# Fitting an antibody to the charged face of a copper chaperone

This site on a copper chaperone from Oxalobacteraceae places acidic and basic side chains side by side, next to strands bearing small polar and nonpolar residues. An antibody must cover the nonpolar surface while finding partners for the polar groups it takes out of water. All structures and binding effects here come from evaluating computer-generated interfaces, and none is measured.

Target: MQTAVLNIEGMEDVACADKITELLRGIPGVSDAQVSLRDSIASVLLDASRVTPPMLARQLSAAGYPAAAREAAGGCCGGCCGG

Starting antibody Fv: VH: DVQLQESGPSLVKPSQTLSLTCSVTGDSISFGEWSWIRKFPGNRLEYMGFVLYTGSTYYNPSLKSRISITRDTSKNQYYLDLNSVTTEDTATYYCANGDLAYWGQGTLVTVSA VL: DIVLTQSPATLSVTPGNSVSLSCRASQSISRFLHWYQQKSHESPRLLIKYASKLLSGIPSRFSGSGSGTDFTLSINSVETEDFGMYFCQQAYGDPWTFGGGTKLEIK

A model of the two together, with the target as the first chain:
């Protein structure tokens, strides 16, 4: 599992954030998506063998939300931070 | 609405670790992305990295093995540690939210013997 | 790293005149370009996101345009409070990078 961060243009309100969340969670290989309207990002937990961050960015862009992929590393080990 | 404030020492000796705290009010760091940026003498800005609400991080490759960004959600604070500093790390350090819309006031850190 | 080249380095203007500040990216960054103002002894202030989206509370005399590699910040009828440094920043590729800045100063 890999964490990806997507910088998203056009996320103007909560309704857009909800649409983006549903879109991302519906993509095969995505196990979770968390969207921040204030920070204009989506944080996505994905299976890199099935989907890549650039592929997610392309799908968001096709849906009317231009997106650029970022790769985060570290943080949570085994799906859980510290502890 | 969201406010960020840097705190920490203003003077650090070479080879030590620079440690800064960002205190966040008006929003919870249990959401979003939380960044560190620095501005060198001469007006050059450098994006240092972020920590996500999940604890996942990104670090600028220019800093990689020297930088650590962590958080404490119970205190609503996140932290910068920069190891093995040199005089080239003298800069004003800012914390900011993920899209860099909200910045702290900045804290000047001088690295000097 | 994606390099942002801002020009001119210094721009002298009489208040009331209009100016344009340039930011050129070393590769296409679509519209993932943001503009900041920084006055002496202040933190950067985000003016424009995504090349052209003016933030709430920013005077309408500021506007942005461009896509791809060439971006422009325009200030229509410069006011005295507008003098200071202006930076562009790309949010397309890691690491995020800033331009070297344009100093806007009184003529």
């Amino acid at each position: 599992m890999q964490t990806a961060v997507l910088n998203i243009e056009g996320m103007e309100d909560v309704a857009c954030a909800d649409k983006i969340t549903e879109l991302l969670r519906g993509i095969p290989g995505v196990s979770d998506a968390q969207v921040s309207l204030r920070d204009s990002i989506a944080s996505v937990l994905l299976d890199a063998s099935r989907v890549t961050p650039p592929m997610l960015a392309r799908q968001l862009s096709a849906a009317g939300y231009p997106a650029a992929a970022r790769e985060a590393a570290g943080g949570c080990c085994g799906g859980c931070c510290g502890g | 609405d969201v406010q960020l404030q840097e705190s920490g020492p203003s003077l650090v000796k070479p080879s030590q670790t620079l440690s800064l705290t960002c205190s966040v009010t008006g929003d919870s760091i249990s959401f979003g992305e939380w960044s560190w940026i620095r501005k060198f003498p001469g007006n050059r800005l450098e994006y240092m990295g972020f920590v996500l609400y999940t604890g996942s991080t990104y670090y600028n490759p220019s800093l990689k093995s020297r930088i650590s960004i962590t958080r404490d959600t119970s205190k609503n604070q996140y932290y910068l540690d920069l190891n093995s500093v040199t005089t080239e790390d003298t800069a004003t350090y800012y914390c900011a939210n993920g899209d860099l819309a909200y910045w702290g006031q900045g804290t000047l850190v001088t690295v000097s013997a | 790293d994606i390099v942002l080249t801002q020009s001119p380095a210094t721009l002298s203007v009489t208040p009331g005149n209009s100016v344009s500040l340039s930011c050129r990216a070393s590769q296409s960054i679509s519209r993932f370009l943001h503009w900041y103002q920084q006055k002496s002894h202040e933190s950067p202030r985000l003016l424009i996101k995504y090349a052209s989206k003016l933030l709430s509370g920013i005077p309408s005399r500021f506007s942005g345009s461009g896509s791809g590699t060439d971006f422009t910040l325009s200030i229509n009828s410069v006011e005295t409070e507008d003098f200071g440094m202006y930076f562009c920043q790309q949010a397309y590729g890691d690491p995020w990078t800033f331009g070297g800045g344009t100093k806007l100063e009184i003529k």

Numbering is sequential along each chain. Antibody residues are labelled heavy or light, and the rest belong to the target. At the start, the heavy chain engages target Arg38, Asp39 and Val5, the light chain covers Asn7 and Glu9, and both reach Arg70. Each round is compared with the incumbent, the best design so far.

## Heavy CDR2 and the CDR3 loops

Round 1 makes the substitution heavy T54D, and predicted affinity is higher. Heavy Thr54 has no steady contact, and the aspartate only grazes target Thr3. Elsewhere, the backbone of heavy Gly32 gains a hydrogen bond to Gln34, so the benefit may be indirect. This design becomes the incumbent.

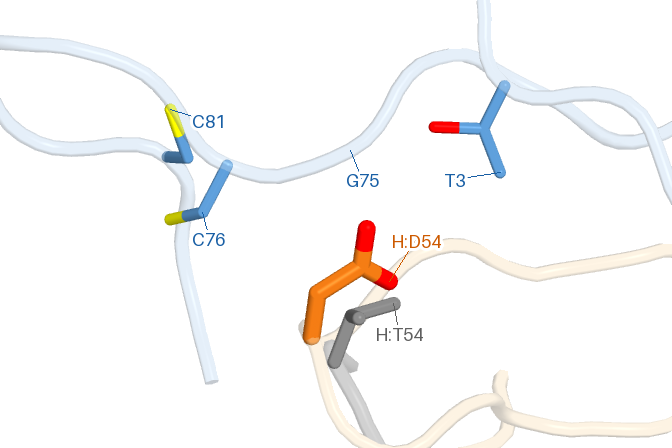
Heavy T54D with target Thr3, Gly75 and Cys76, showing the old side chain in gray, the new in orange and target residues in blue. These views use one predicted model apiece and draw its polar contacts as dashes; the discussion ignores those that don't recur across predictions.

Round 2 combines heavy D99R with light W96E, and predicted binding is far weaker. In the incumbent, heavy Asp99 lies against the like-charged target Asp39, and light Trp96 rests on Arg70. Both replacements look complementary in charge, yet no reliable pose emerges. Losing the broad tryptophan ring may be costly, but the effects cannot be separated. Neither is kept.

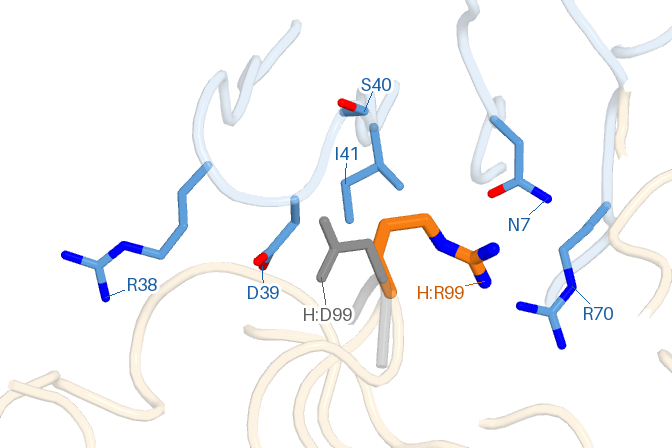
Heavy D99R with target Arg38, Asp39, Ser40 and Arg70.

With heavy S56A and light G93S in round 3, the modelled interface improves. Heavy residue 56 brushes target Thr3, Ala73 and Gly74 in both forms, adding Gly75 as alanine. Light residue 93 has no lasting contact either way. These small differences do not explain the gain. Both substitutions carry forward.

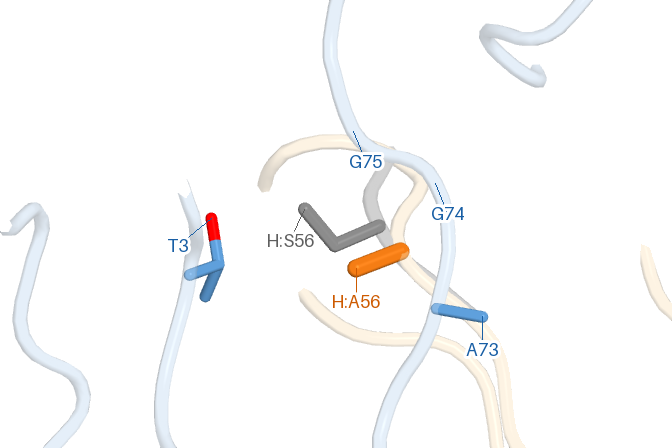
Heavy S56A with target Thr3, Ala73, Gly74 and Gly75.

## The CDR1 loops

Round 4 tries light F32H, and predicted affinity is much lower. Light Phe32 lies across target Asn7, Pro66, Ala67 and Ala68, whereas the histidine variant cannot be placed with confidence. This mostly nonpolar patch probably suits a phenyl ring better than a smaller, more polar imidazole. The incumbent stands.

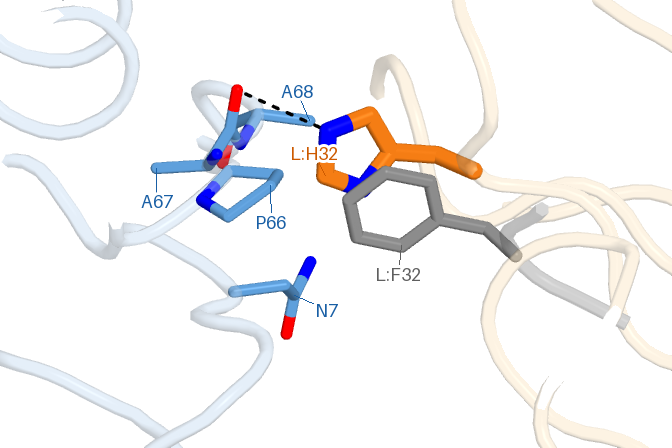
Light F32H with target Asn7, Pro66, Ala67 and Ala68.

Heavy G32I and heavy D99S, in round 5, give weaker predicted binding. Heavy Gly32 only skims target Arg38, Asp39 and Ile41, while isoleucine presses against Gln34, Ser36 and Ile41. Heavy Ser99 still touches Asp39, without the like charge. However, heavy Glu33 and heavy Gly98 lose their backbone hydrogen bonds to Asp39, and heavy Trp34 leaves Arg38. The pair is dropped.

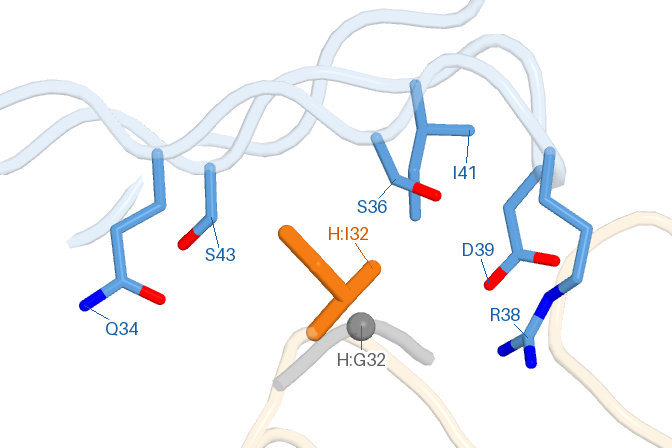
Heavy G32I with target Gln34, Ser36, Asp39 and Ile41.

Round 6 pairs heavy G32I with light A91L, and the modelled interface deteriorates sharply. Light Ala91 bonds to target Asn7 through its backbone in the incumbent, but the variant has no dependable pose to compare. Added bulk at either position could be responsible, and both are discarded.

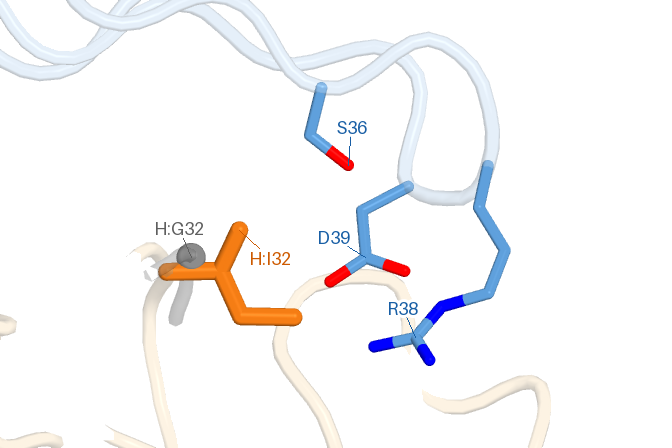
Heavy G32I with target Ser36, Arg38 and Asp39.

Round 7 tests heavy G32I alone, and predicted binding is far weaker. Isoleucine contacts target Ser36 and Ile41, but heavy Glu33 again loses its bond to Asp39, while heavy Phe31 and heavy Trp34 part from Gln34 and Arg38, respectively. The loop probably needs glycine's small size or flexibility, and glycine stays. The milder loss in round 5 suggests that heavy D99S partly compensates there.

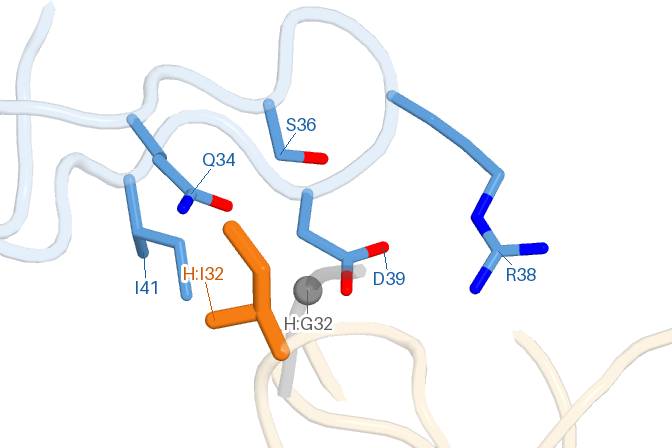
Heavy G32I with target Gln34, Ser36, Arg38 and Ile41.

## Around target Asp39 and Arg70

In round 8, heavy A56M with heavy N97Y makes predicted affinity much lower. Heavy Ala56 sits loosely by target Thr3, and heavy Asn97 hydrogen-bonds to Asp39. The larger replacements may crowd these sites, but without a trustworthy pose the cause remains open. The incumbent is unchanged.

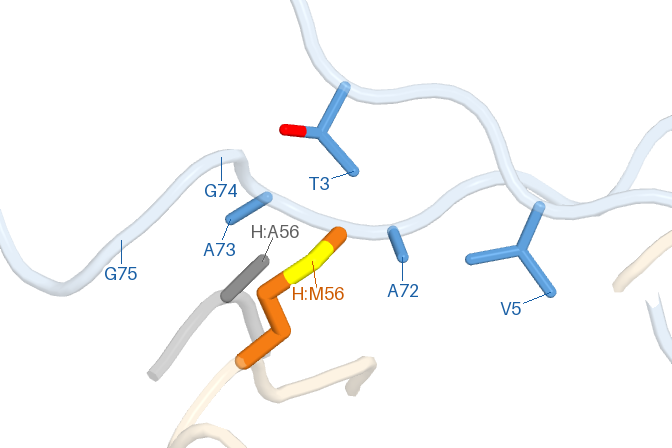
Heavy A56M with target Thr3, Val5, Ala72 and Ala73.

Round 9 introduces heavy E33Q and light Y92L, and predicted binding is weaker. Heavy Gln33 keeps the backbone bond to target Asp39 and exchanges glutamate's salt bridge with Arg70 for contact with Ile41. Light residue 92 hardly reaches Ala68 in either form. The loss cannot be assigned to one substitution, and the pair is set aside.

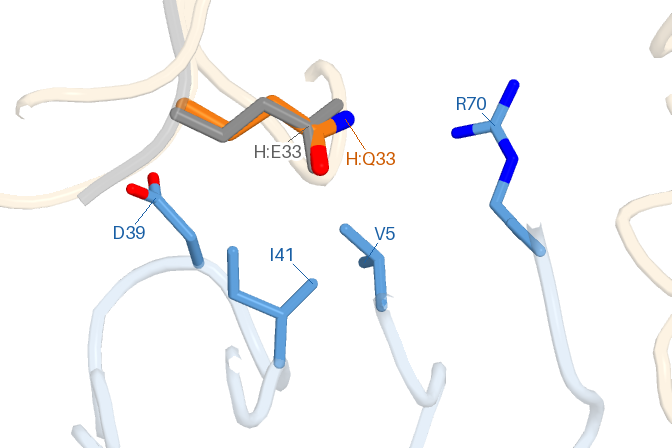
Heavy E33Q with target Val5, Asp39, Ile41 and Arg70.

Heavy N97G and light Y50H follow in round 10, and the modelled interface deteriorates. Heavy Gly97 lacks asparagine's hydrogen bond to target Asp39. Light His50 retains the bond to Asn7 and contact with Glu9, but loses tyrosine's packing against Ile8 and its bond to that residue's backbone. Heavy Glu33, Trp34 and Tyr53 also lose contacts. Either truncation could contribute, and neither is adopted.

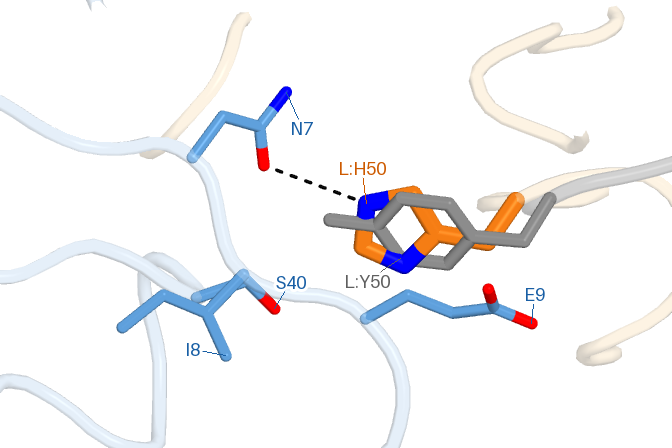
Light Y50H with target Asn7, Ile8, Glu9 and Ser40.

Round 11 joins heavy D99S to light L55E, and predicted affinity is higher. Heavy Ser99 stays against target Asp39, removes the neighboring negative charge and hydrogen-bonds to the Arg38 backbone. Light residue 55 makes no persistent contact before or after, and light Lys49 loses its bond to Ser40. Relief of repulsion is a plausible explanation, although this round does not isolate it. Both enter the incumbent.

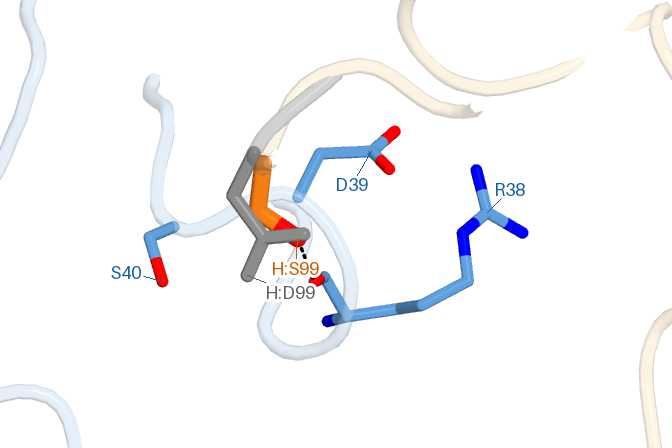
Heavy D99S with target Arg38, Asp39 and Ser40.

## The heavy-chain rim and its neighbors

After heavy I29S in round 12, predicted binding is stronger. Neither side chain holds a contact with the target, but the neighbors change partners. The heavy Ser30 backbone bonds to target Ser36, and heavy Phe31 settles against Arg38 and Asp39. Meanwhile, heavy Asp27 loses its salt bridge with Arg38, heavy Trp34 leaves that arginine, and heavy Tyr53 leaves Ser43. Serine apparently lets the loop sit differently, and it is kept.

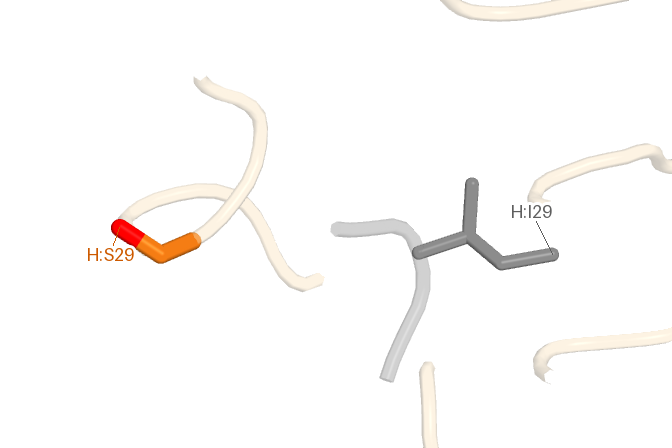
Heavy I29S, with the old binder laid onto the new pose and no target residue near enough to draw.

Round 13 brings heavy A56L and heavy S99N, and predicted affinity is far lower. Leucine extends alanine's contact with target Thr3 to Ala72, and asparagine keeps serine's interactions while adding a bond to Ser40. Light Asp94 gains a salt bridge with Arg70, but heavy Phe50 comes off Val5 and heavy Tyr102 loses its hydrogen bond to Arg38. The larger residues may displace more valuable contacts than they add. The incumbent remains.

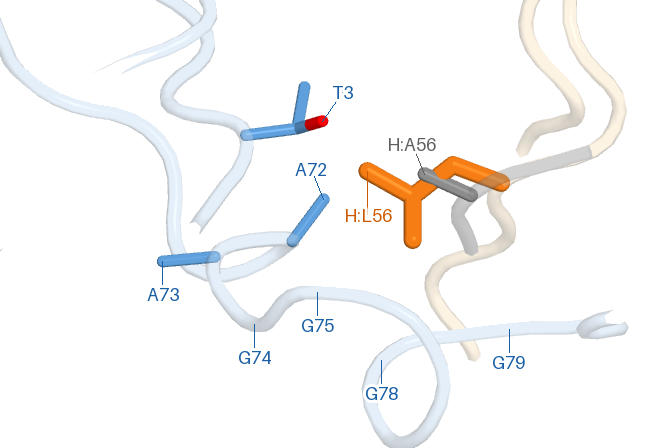
Heavy A56L with target Thr3, Ala72, Ala73 and Gly74.

With heavy E33Q and heavy D54E in round 14, the modelled interface improves. Heavy Gln33 keeps the backbone bond to target Asp39 and contact with Ile41, and now also packs against Asp39, which may be easier for a neutral amide. Arg70 loses its salt bridge to heavy Glu33 and its hydrogen bond to heavy Tyr47, but pairs with light Asp94, which no longer faces repulsion from Glu71.

Heavy residue 54 stays marginal, trading faint contacts with Thr3 and Cys76 for Gln34 and Ser43. Both substitutions are retained. Comparison with round 9 shows why a pair's outcome is no verdict on heavy E33Q alone.

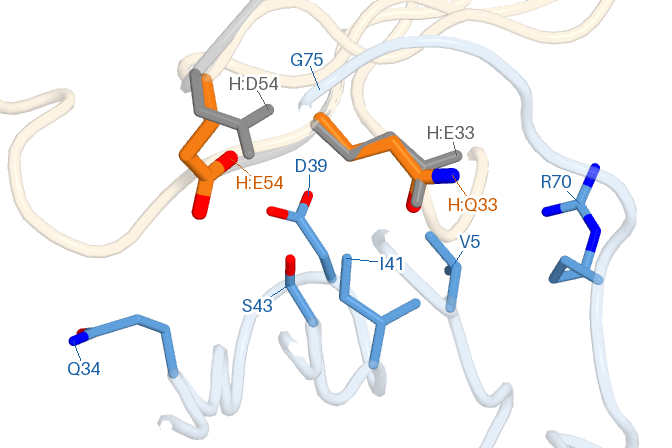
Heavy E33Q and heavy D54E with target Gln34, Asp39, Ile41, Ser43 and Arg70.

Round 15 makes heavy Y58F and light A91V, and predicted binding is weaker. Either ring at heavy position 58 lies against target Glu71, and light residue 91 keeps its backbone bond to Asn7. Heavy Gln33 no longer packs against Asp39, but the contacts do not reveal which substitution is responsible. Neither is carried forward.

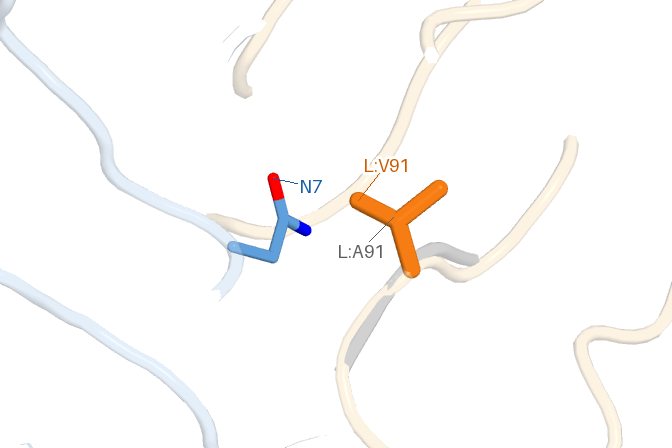
Light A91V with target Asn7.

## The whole interface

The best design is the incumbent from round 14, with far higher predicted affinity than the start and a confidently modelled interface. It carries heavy I29S, E33Q, T54E, S56A and D99S, plus light L55E and G93S.

Final antibody Fv: VH: DVQLQESGPSLVKPSQTLSLTCSVTGDSSSFGQWSWIRKFPGNRLEYMGFVLYEGATYYNPSLKSRISITRDTSKNQYYLDLNSVTTEDTATYYCANGSLAYWGQGTLVTVSA VL: DIVLTQSPATLSVTPGNSVSLSCRASQSISRFLHWYQQKSHESPRLLIKYASKLESGIPSRFSGSGSGTDFTLSINSVETEDFGMYFCQQAYSDPWTFGGGTKLEIK

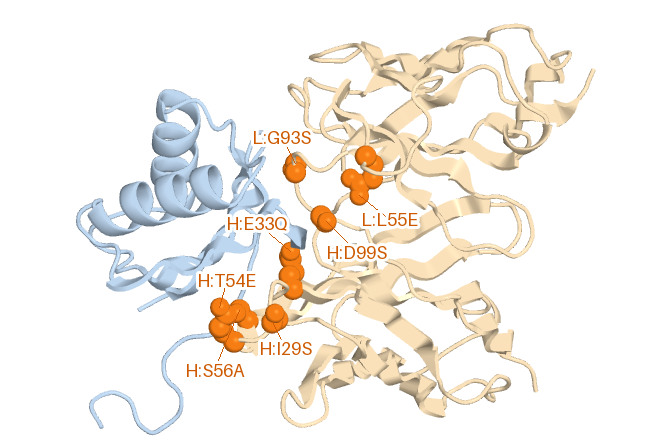
The final complex, with the target in pale blue, the binder in pale orange and side chains that differ from the start as orange spheres.

The predictions favor neutral hydrogen-bonding groups around target Arg38 and Asp39. These come from the backbones of heavy Gly32, Gln33 and Gly98, together with heavy Asn97, Ser99 and Tyr102. A small polar residue at heavy position 29 appears to help indirectly.

They also favor keeping the aromatic contacts: heavy Phe50 on target Val5, light Phe32 across Pro66 to Ala68, light Tyr50 along Asn7 to Glu9, and light Trp96 on Arg70. Complementary charges complete the fit, with light Arg31, Lys53 and Asp94 meeting target Glu9, Glu12 and Arg70, respectively.

The clearest changes to avoid are isoleucine at heavy position 32 and histidine at light position 32. Bulkier residues at heavy positions 56, 97 and 99 and light position 91 also fare poorly in the predictions, although that evidence comes only from paired substitutions.